Engineer: How does a nanobody grip a mostly helical surface where leucines, alanines and prolines sit among histidines and an aspartate? It has to cover nonpolar patches while leaving polar groups with partners. The target is a DUF721 domain-containing protein from Corticibacter populi, possibly just one domain of it.

Target sequence: MRLEQIVQRSPLLAQLAQQAGQAARLLELVRPLLPVALRSTVQAGPVEGEQWCLIVPNSAAAAKLRHLSPDLLAHLQAHWQAQRAASAPGQDPASALPTLPRITQLRLRIGSAQGQPPVAGEQK

Starting nanobody: EVQLVESGGGLVQAGGSLGLSCSASGLTSSIRSTGWYRQAPGKQREFVARILRRGSTAYADTVKGRFTISRDNAKNTVYLQMNSLKPEDTAVYYCSSLVDSLKVYWGQGTLVTVSS

Predicted starting complex, target first:
């Protein structure tokens, strides 16, 4: 890989790292609202615009989280509004975190967490 | 118009207890869930507890085992019982309700001060 190619790829790597960090922070915000059994199995997916993807281990988990989606969105909106207020002039910059995006939609995807094998030969 | 009014804030010594209430009026649709949030001076507002329509509850880790959220549907009132209070619990406490129309309402807040 030539030096120029490494430099051109560095901004993309930085952007991917920032996006992964944002998704992880969003997951930590909603984790207390998740059913206890799902707190360790739900994974943060990507943010695209104002839509955030949550990756769940199975269809039963998806159904539980779909029912909770309005409450999760209300909780995220509460943080987003407080984040805007805390960014006003006079804020202690040493305690400031990068702002999280506004989320108005949740998307649920069923995906295997590492260690959950695909179910071969199962219907549905 | 929908109004949420918090009450029960005040000054309490560390180790003490305090009960907050959040009363809703002017509702045009049913409340889906109600939560408590708090904001200490110079800090971001943080989640404390939430009670959902079916009665399930969620708590921030910093308050688990010390705080209890409950609801009286007949009075449209949600309570936050705070036990074993610490100076770091000092904050303005806000209630927030999500209604079936998916609108979110906030109260004006009530100050809780925990002295050491």
């Amino acid at each position: 890989m030539r030096l120029e190619q490494i430099v051109q790829r560095s901004p993309l790597l930085a952007q991917l790292a920032q996006q992964a960090g944002q998704a992880a922070r969003l997951l930590e915000l909603v984790r207390p609202l998740l059913p206890v059994a799902l707190r360790s199995t739900v994974q943060a997916g990507p943010v695209e615009g104002e839509q955030w993807c949550l990756i769940v281990p199975n269809s039963a988990a998806a159904a539980k989280l779909r029912h909770l989606s309005p409450d999760l969105l209300a909780h995220l909106q509460a943080h987003w509004q407080a984040q805007r207020a805390a960014s006003a002039p006079g804020q202690d910059p040493a305690s400031a975190l990068p702002t999280l995006p506004r989320i108005t939609q949740l998307r649920l995807r069923i995906g295997s967490a590492q260690g959950q094998p695909p179910v071969a030969g199962e219907q549905k | 118009e929908v109004q949420l009014v918090e009450s029960g804030g005040g000054l309490v010594q560390a180790g003490g207890s305090l009960g907050l209430s959040c009363s809703a009026s002017g509702l045009t649709s049913s409340i889906r869930s109600t939560g408590w949030y708090r904001q200490a001076p110079g800090k971001q507002r943080e989640f404390v507890a939430r009670i959902l329509r079916r009665g399930s509850t969620a708590y921030a880790d910093t308050v688990k085992g010390r705080f209890t959220i409950s609801r009286d549907n007949a009075k449209n009132t949600v309570y936050l019982q705070m036990n074993s209070l610490k100076p770091e619990d000092t904050a303005v406490y806000y209630c927030s309700s999500l209604v079936d129309s998916l609108k979110v309402y906030w109260g004006q807040g009530t100050l809780v001060t925990v002295s050491s």

Analyst: The structures and outcomes here are all predictions, with no affinity measurements behind them. Numbering is sequential along each chain, not by an antibody scheme. At the start, the binder's CDR loops gather around target Pro70 and Asp71, while its framework meets target Pro32, Leu33, His75 and Ala78. Each variant is compared with the template, the best design so far.

Engineer: What does valine 104 to isoleucine do in CDR3?

Analyst: It is expected to enhance affinity. Valine only grazes target Ala74 and Gln77, whereas isoleucine rests against both, so its extra carbon probably closes a small gap. Ile104 joins the template.

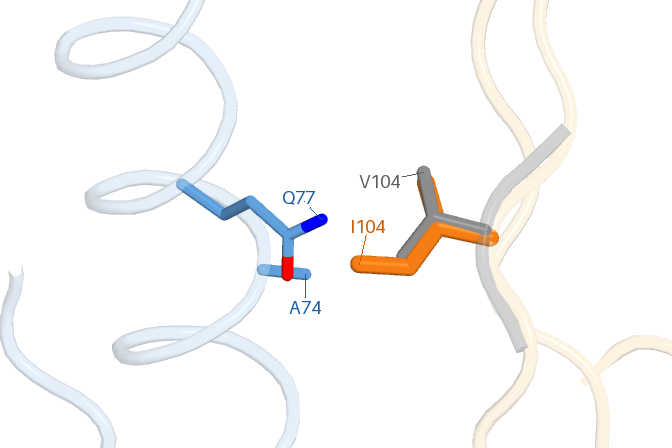
Valine 104 to isoleucine, with the old side chain gray, the new one orange, and target Ala74 and Gln77 blue. Only one of the repeated predictions is pictured each time, with dashes for its possible hydrogen bonds; only those that persist from model to model count as bonds in the text.

Engineer: And arginine 32 to methionine, in CDR1?

Analyst: That is predicted to diminish binding sharply. Arginine forms a salt bridge with target Asp71, hydrogen-bonds to the His67 backbone and lies against Pro70. Uncharged methionine cannot replace those polar bonds, and it meets target Ala74 instead, in a different binding pose.

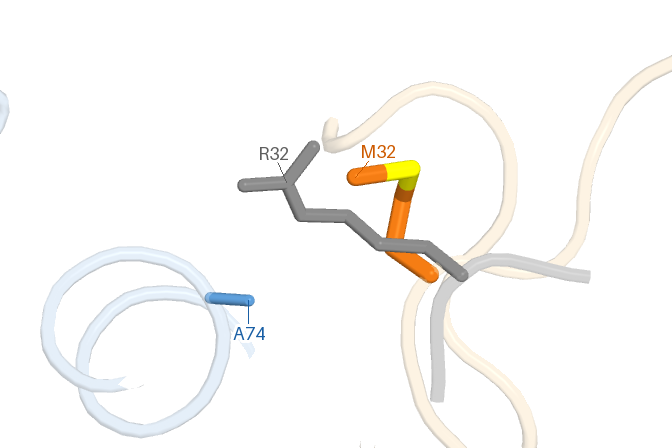
Arginine 32 to methionine near target Ala74, with the old binder overlaid on the new pose.

Engineer: What about arginine 32 to leucine?

Analyst: It is predicted to be strongly deleterious. No reliable arrangement of the complex emerges, so there are no new contacts to interpret. Chemically, leucine offers target Asp71 neither a charge nor a hydrogen bond.

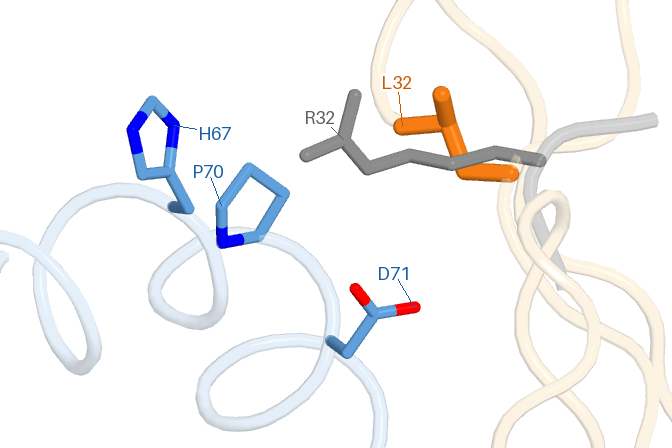
Arginine 32 to leucine, overlaid on the earlier pose with target His67, Pro70 and Asp71.

Engineer: How does leucine 102 to glycine fare in CDR3?

Analyst: It is expected to reduce affinity. Leucine covers target Pro70, while glycine makes no lasting contact and may loosen the loop. Binder Arg50 gains packing against target Leu33, apparently too little to compensate.

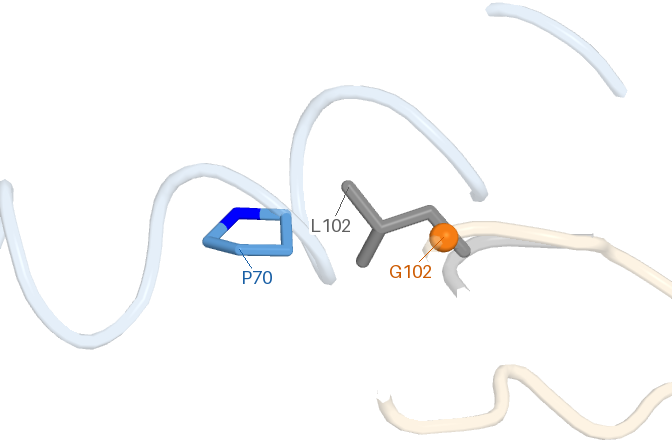
Leucine 102 to glycine beside target Pro70.

Engineer: Back in CDR1, what of arginine 32 to phenylalanine?

Analyst: That is predicted to destabilize the complex greatly, and the binder cannot be placed with confidence. The ring supplies bulk, but cannot reproduce arginine's polar bonds to target His67 and Asp71.

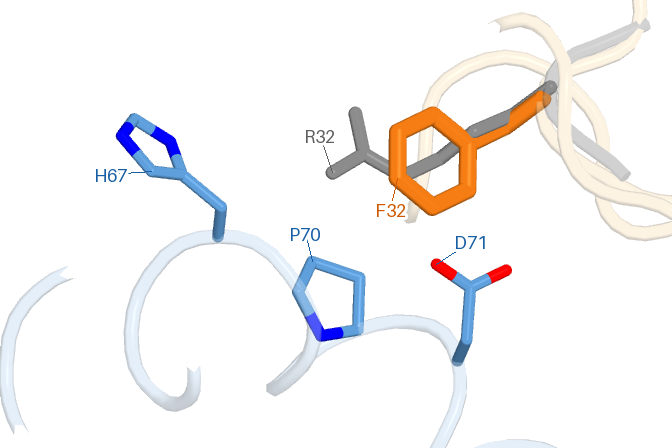
Arginine 32 to phenylalanine, superimposed on the earlier pose with target His67, Pro70 and Asp71.

Engineer: What happens with alanine 58 to leucine, in CDR2?

Analyst: It is expected to hurt badly. Both side chains touch target Leu33. Elsewhere, binder Asp61 gains a salt bridge to target Arg39, while binder Arg32 loses its bridge to target Asp71. The extra bulk may disturb how the rest of the interface seats.

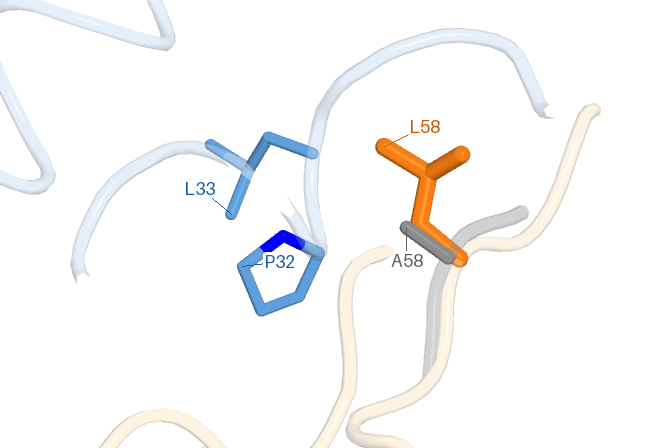
Alanine 58 to leucine beside target Pro32 and Leu33.

Engineer: And arginine 50 to leucine, also in CDR2?

Analyst: This is predicted to diminish binding severely. Arginine only brushes target Leu33 and Asp71, yet with leucine there is no dependable pose. Such faint contacts do not explain so large an effect.

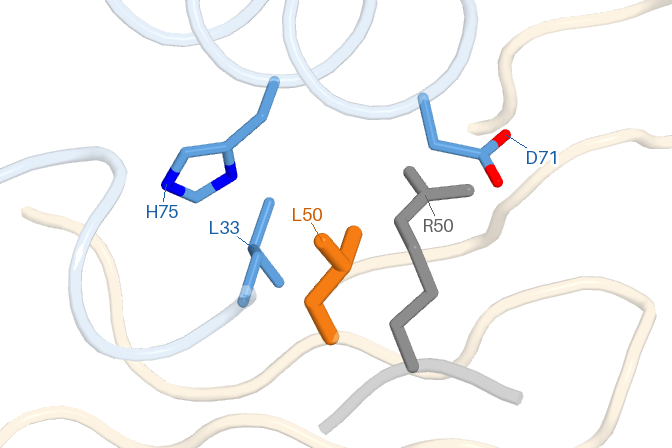
Arginine 50 to leucine with target Leu33, Asp71 and His75.

Engineer: How about alanine 58 to serine?

Analyst: It is predicted to be highly deleterious. Serine keeps the contact with target Leu33 and adds a hydrogen bond to the target's Pro32 backbone, but the pose shifts and binder Trp106 loses the hydrogen bond it makes to target Gln81 in the template. The new bond may come at the expense of the wider fit.

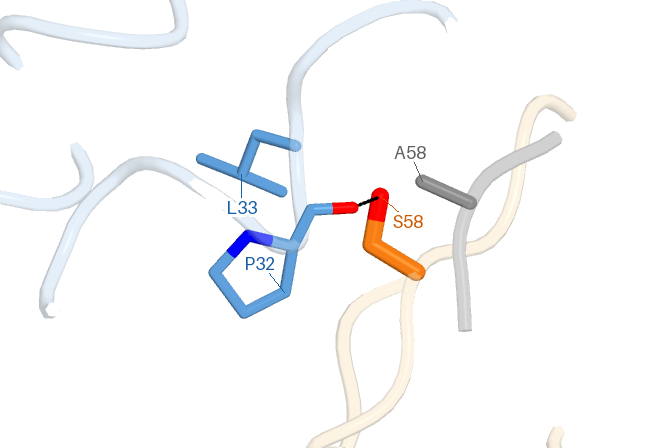
Alanine 58 to serine next to target Pro32 and Leu33.

Engineer: What does arginine 32 to asparagine give?

Analyst: It is predicted to be roughly neutral. Asparagine holds none of arginine's contacts, and binder Leu98 and Leu102 leave target Asp71 and Pro70, respectively. However, the backbone of binder Arg53 now hydrogen-bonds to target Asp71, and binder Leu52 reaches target Leu33. These gains may offset the losses, so the salt bridge appears replaceable. The template keeps Arg32.

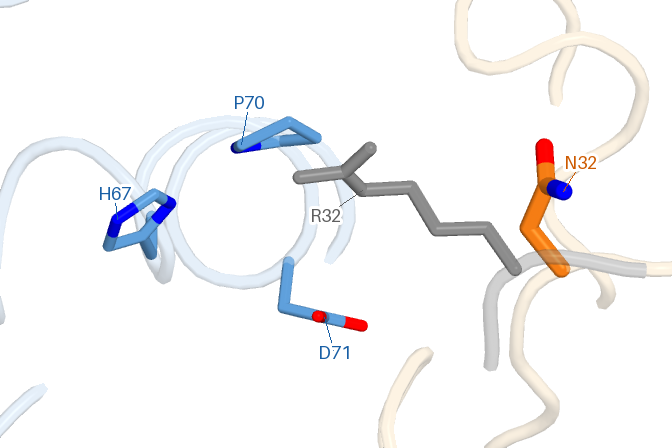
Arginine 32 to asparagine with target His67, Pro70 and Asp71.

Engineer: Next door in CDR1, what about serine 33 to tyrosine?

Analyst: That is expected to reduce affinity greatly. Serine hydrogen-bonds to target Asp71, and the tyrosine variant finds no convincing pose. Tyrosine also has a hydroxyl, but carries it on a large ring that probably cannot fit in the same space.

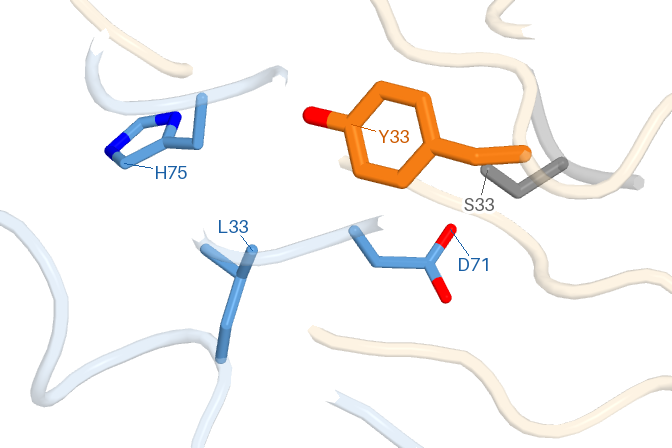
Serine 33 to tyrosine, overlaid on the earlier pose with target Leu33, Asp71 and His75.

Engineer: And leucine 52 to phenylalanine, in CDR2?

Analyst: It is predicted to boost binding. Phenylalanine retains leucine's contact with target Asp71 and extends to Leu68. Covering that nonpolar side chain plausibly outweighs the loss of the hydrogen bond between binder Trp106 and target Gln81. The template now carries Phe52 along with Ile104.

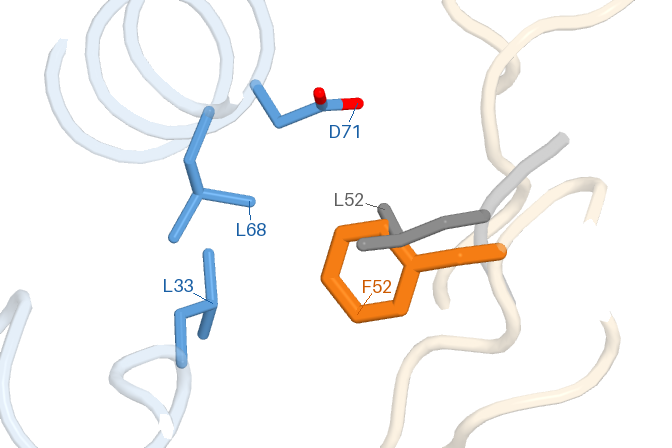
Leucine 52 to phenylalanine among target Leu33, Leu68 and Asp71.

Engineer: In the same loop, what does tyrosine 59 to phenylalanine do?

Analyst: The change is predicted to be about neutral. Either ring merely skims target Pro32, suggesting that the hydroxyl adds little to the interface. Tyr59 stays.

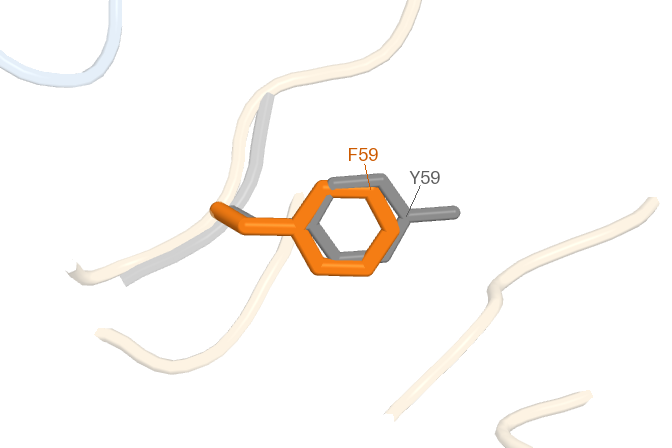
Tyrosine 59 to phenylalanine, with no target residue close enough to draw.

Engineer: How does leucine 98 to methionine fare in CDR3?

Analyst: It is predicted to destabilize the complex markedly. Leucine spans target Pro70, Asp71 and Ala74, while methionine keeps only Ala74. Binder Phe52 gains contact with target Leu33 and binder Trp106 regains its bond to target Gln81, but leucine's branched shape seems to matter more.

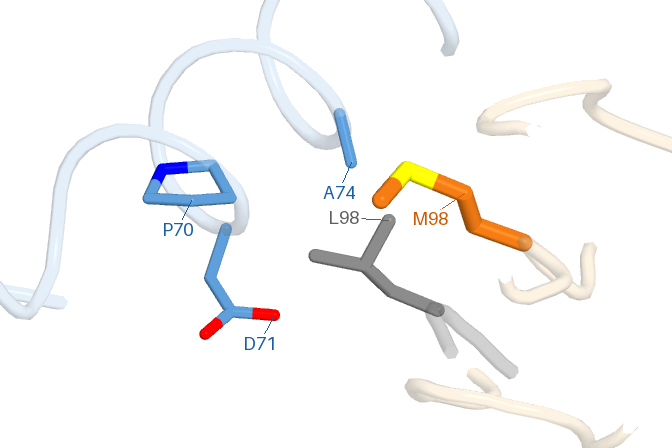
Leucine 98 to methionine with target Pro70, Asp71 and Ala74.

Engineer: What about arginine 32 to tyrosine?

Analyst: It is expected to hurt a great deal. Arginine's links to target His67, Pro70 and Asp71 vanish, and tyrosine forms nothing persistent in their place. Binder Gln44 and Phe52 pick up target Ala86 and Leu33, respectively. Unlike with asparagine, no new hydrogen bond to Asp71 appears, which may account for the difference.

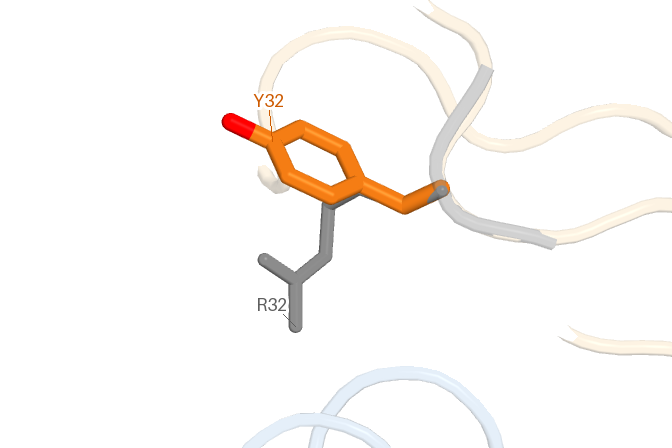
Arginine 32 to tyrosine, with the old binder overlaid on the new pose and no target residue near enough to draw.

Engineer: And phenylalanine 52 to isoleucine?

Analyst: That is expected to reduce affinity sharply. Isoleucine still touches target Asp71 but trades Leu68 for Leu33. The binder's Tyr37 also loses its hydrogen bond and packing with target His75, which binder Arg50 takes over, and binder Phe47 swaps target Pro32 for His79. The ring's reach to Leu68 may help hold the surrounding contacts in place.

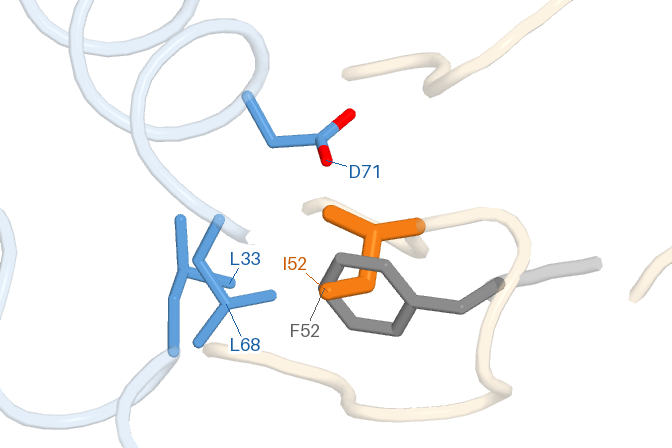
Phenylalanine 52 to isoleucine among target Leu33, Leu68 and Asp71.

Engineer: What comes of leucine 102 to phenylalanine?

Analyst: It is predicted to be strongly deleterious. The ring lies against target Pro70, as leucine does, so the contacts leave this result unexplained.

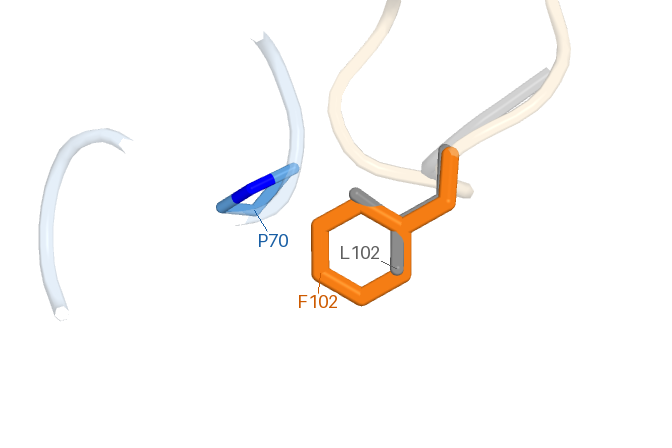
Leucine 102 to phenylalanine beside target Pro70.

Engineer: And leucine 102 to valine?

Analyst: Valine is predicted to diminish binding greatly. The contact with target Pro70 disappears and the pose shifts. Taken with glycine and phenylalanine, this suggests that the position needs both leucine's reach and its shape.

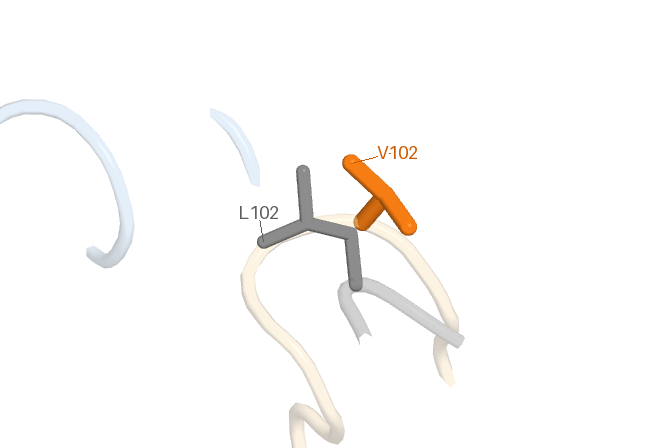
Leucine 102 to valine, with the old binder superimposed on the new pose and no target residue within drawing range.

Engineer: What does leucine 98 to asparagine do?

Analyst: It is expected to hurt. Asparagine stays against target Ala74 and hydrogen-bonds to Asp71, but gives up leucine's packing with Pro70 and Asp71. Binder Phe52 gains target Leu33, while binder Ser101 meets target Leu73 and forms a backbone-to-backbone hydrogen bond with Ala74. These additions seem to repay only part of the lost packing.

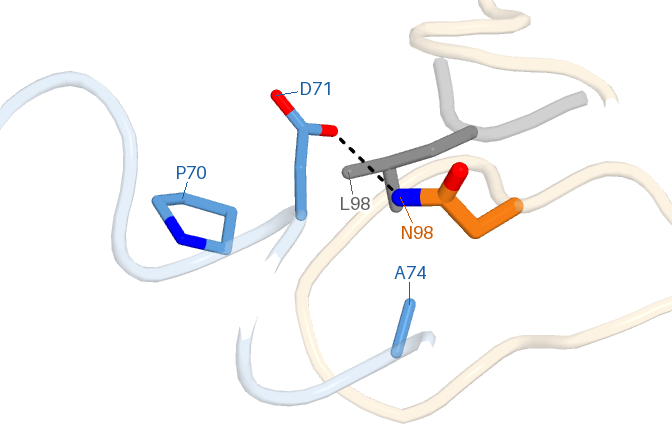
Leucine 98 to asparagine with target Pro70, Asp71 and Ala74.

Engineer: How about arginine 50 to methionine?

Analyst: It is predicted to destabilize the complex severely. In this template arginine has only a glancing contact with target Leu33, yet methionine, like leucine, leaves the pose unresolved. Arginine's charge or polarity may matter indirectly, though the contacts do not show how.

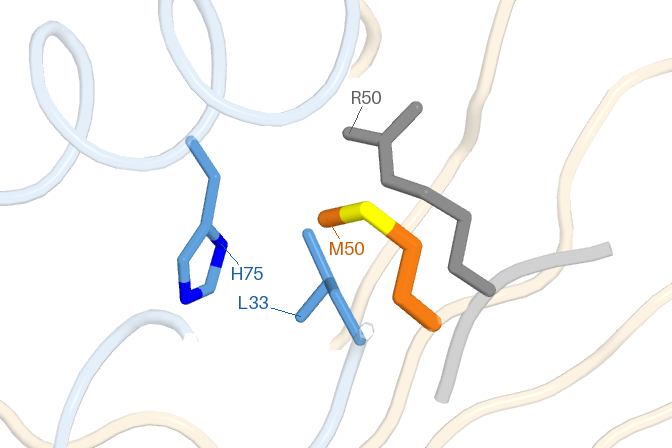
Arginine 50 to methionine near target Leu33 and His75.

Engineer: Which design comes out best overall?

Analyst: The one combining valine 104 to isoleucine with leucine 52 to phenylalanine. Together they are expected to enhance affinity greatly over the start, and the interface is predicted with confidence.

Final sequence: EVQLVESGGGLVQAGGSLGLSCSASGLTSSIRSTGWYRQAPGKQREFVARIFRRGSTAYADTVKGRFTISRDNAKNTVYLQMNSLKPEDTAVYYCSSLVDSLKIYWGQGTLVTVSS

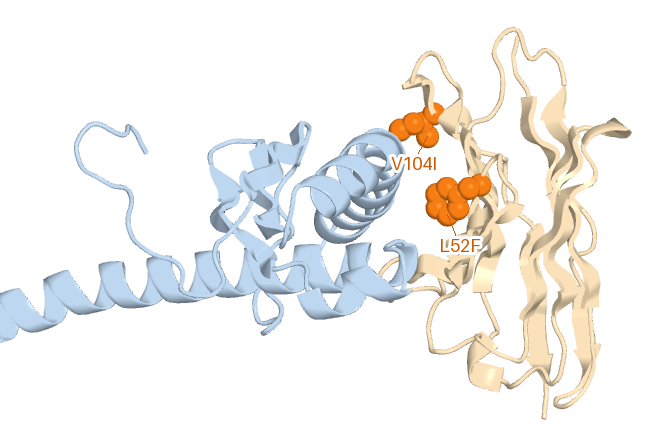
The whole final complex, with the target pale blue, the binder pale orange, and the changed side chains, Phe52 and Ile104, as orange spheres.

Engineer: So what does this target want from a binder?

Analyst: The predictions favor polar partners for target Asp71, surrounded by closely fitted nonpolar side chains. Binder Arg32 supplies the salt bridge and the small Ser33 a hydrogen bond. Around them, the preferred binder residues are an aromatic Phe52 reaching target Leu68, Leu98 and Leu102 covering target Pro70, and Ile104 against target Ala74. Little Ala58 suits the space by target Leu33.

The binder's framework carries the rest of the modelled interface: Tyr37 and Phe47 meet target His75, Trp106 covers target Ala78, and Arg45 forms hydrogen bonds with target Ala78 and His79. No variant probes those positions, so their preferences remain open.

On the binder, the predictions argue against nonpolar or aromatic replacements for Arg32, where only asparagine is tolerated among the changes tried. They also disfavor tyrosine at 33, leucine or methionine at 50, isoleucine at 52, added bulk or polarity at 58, and reshaping the leucines at 98 and 102. They reward modest nonpolar extensions onto nearby target surface that leave the contacts around the target's Pro70 and Asp71 intact.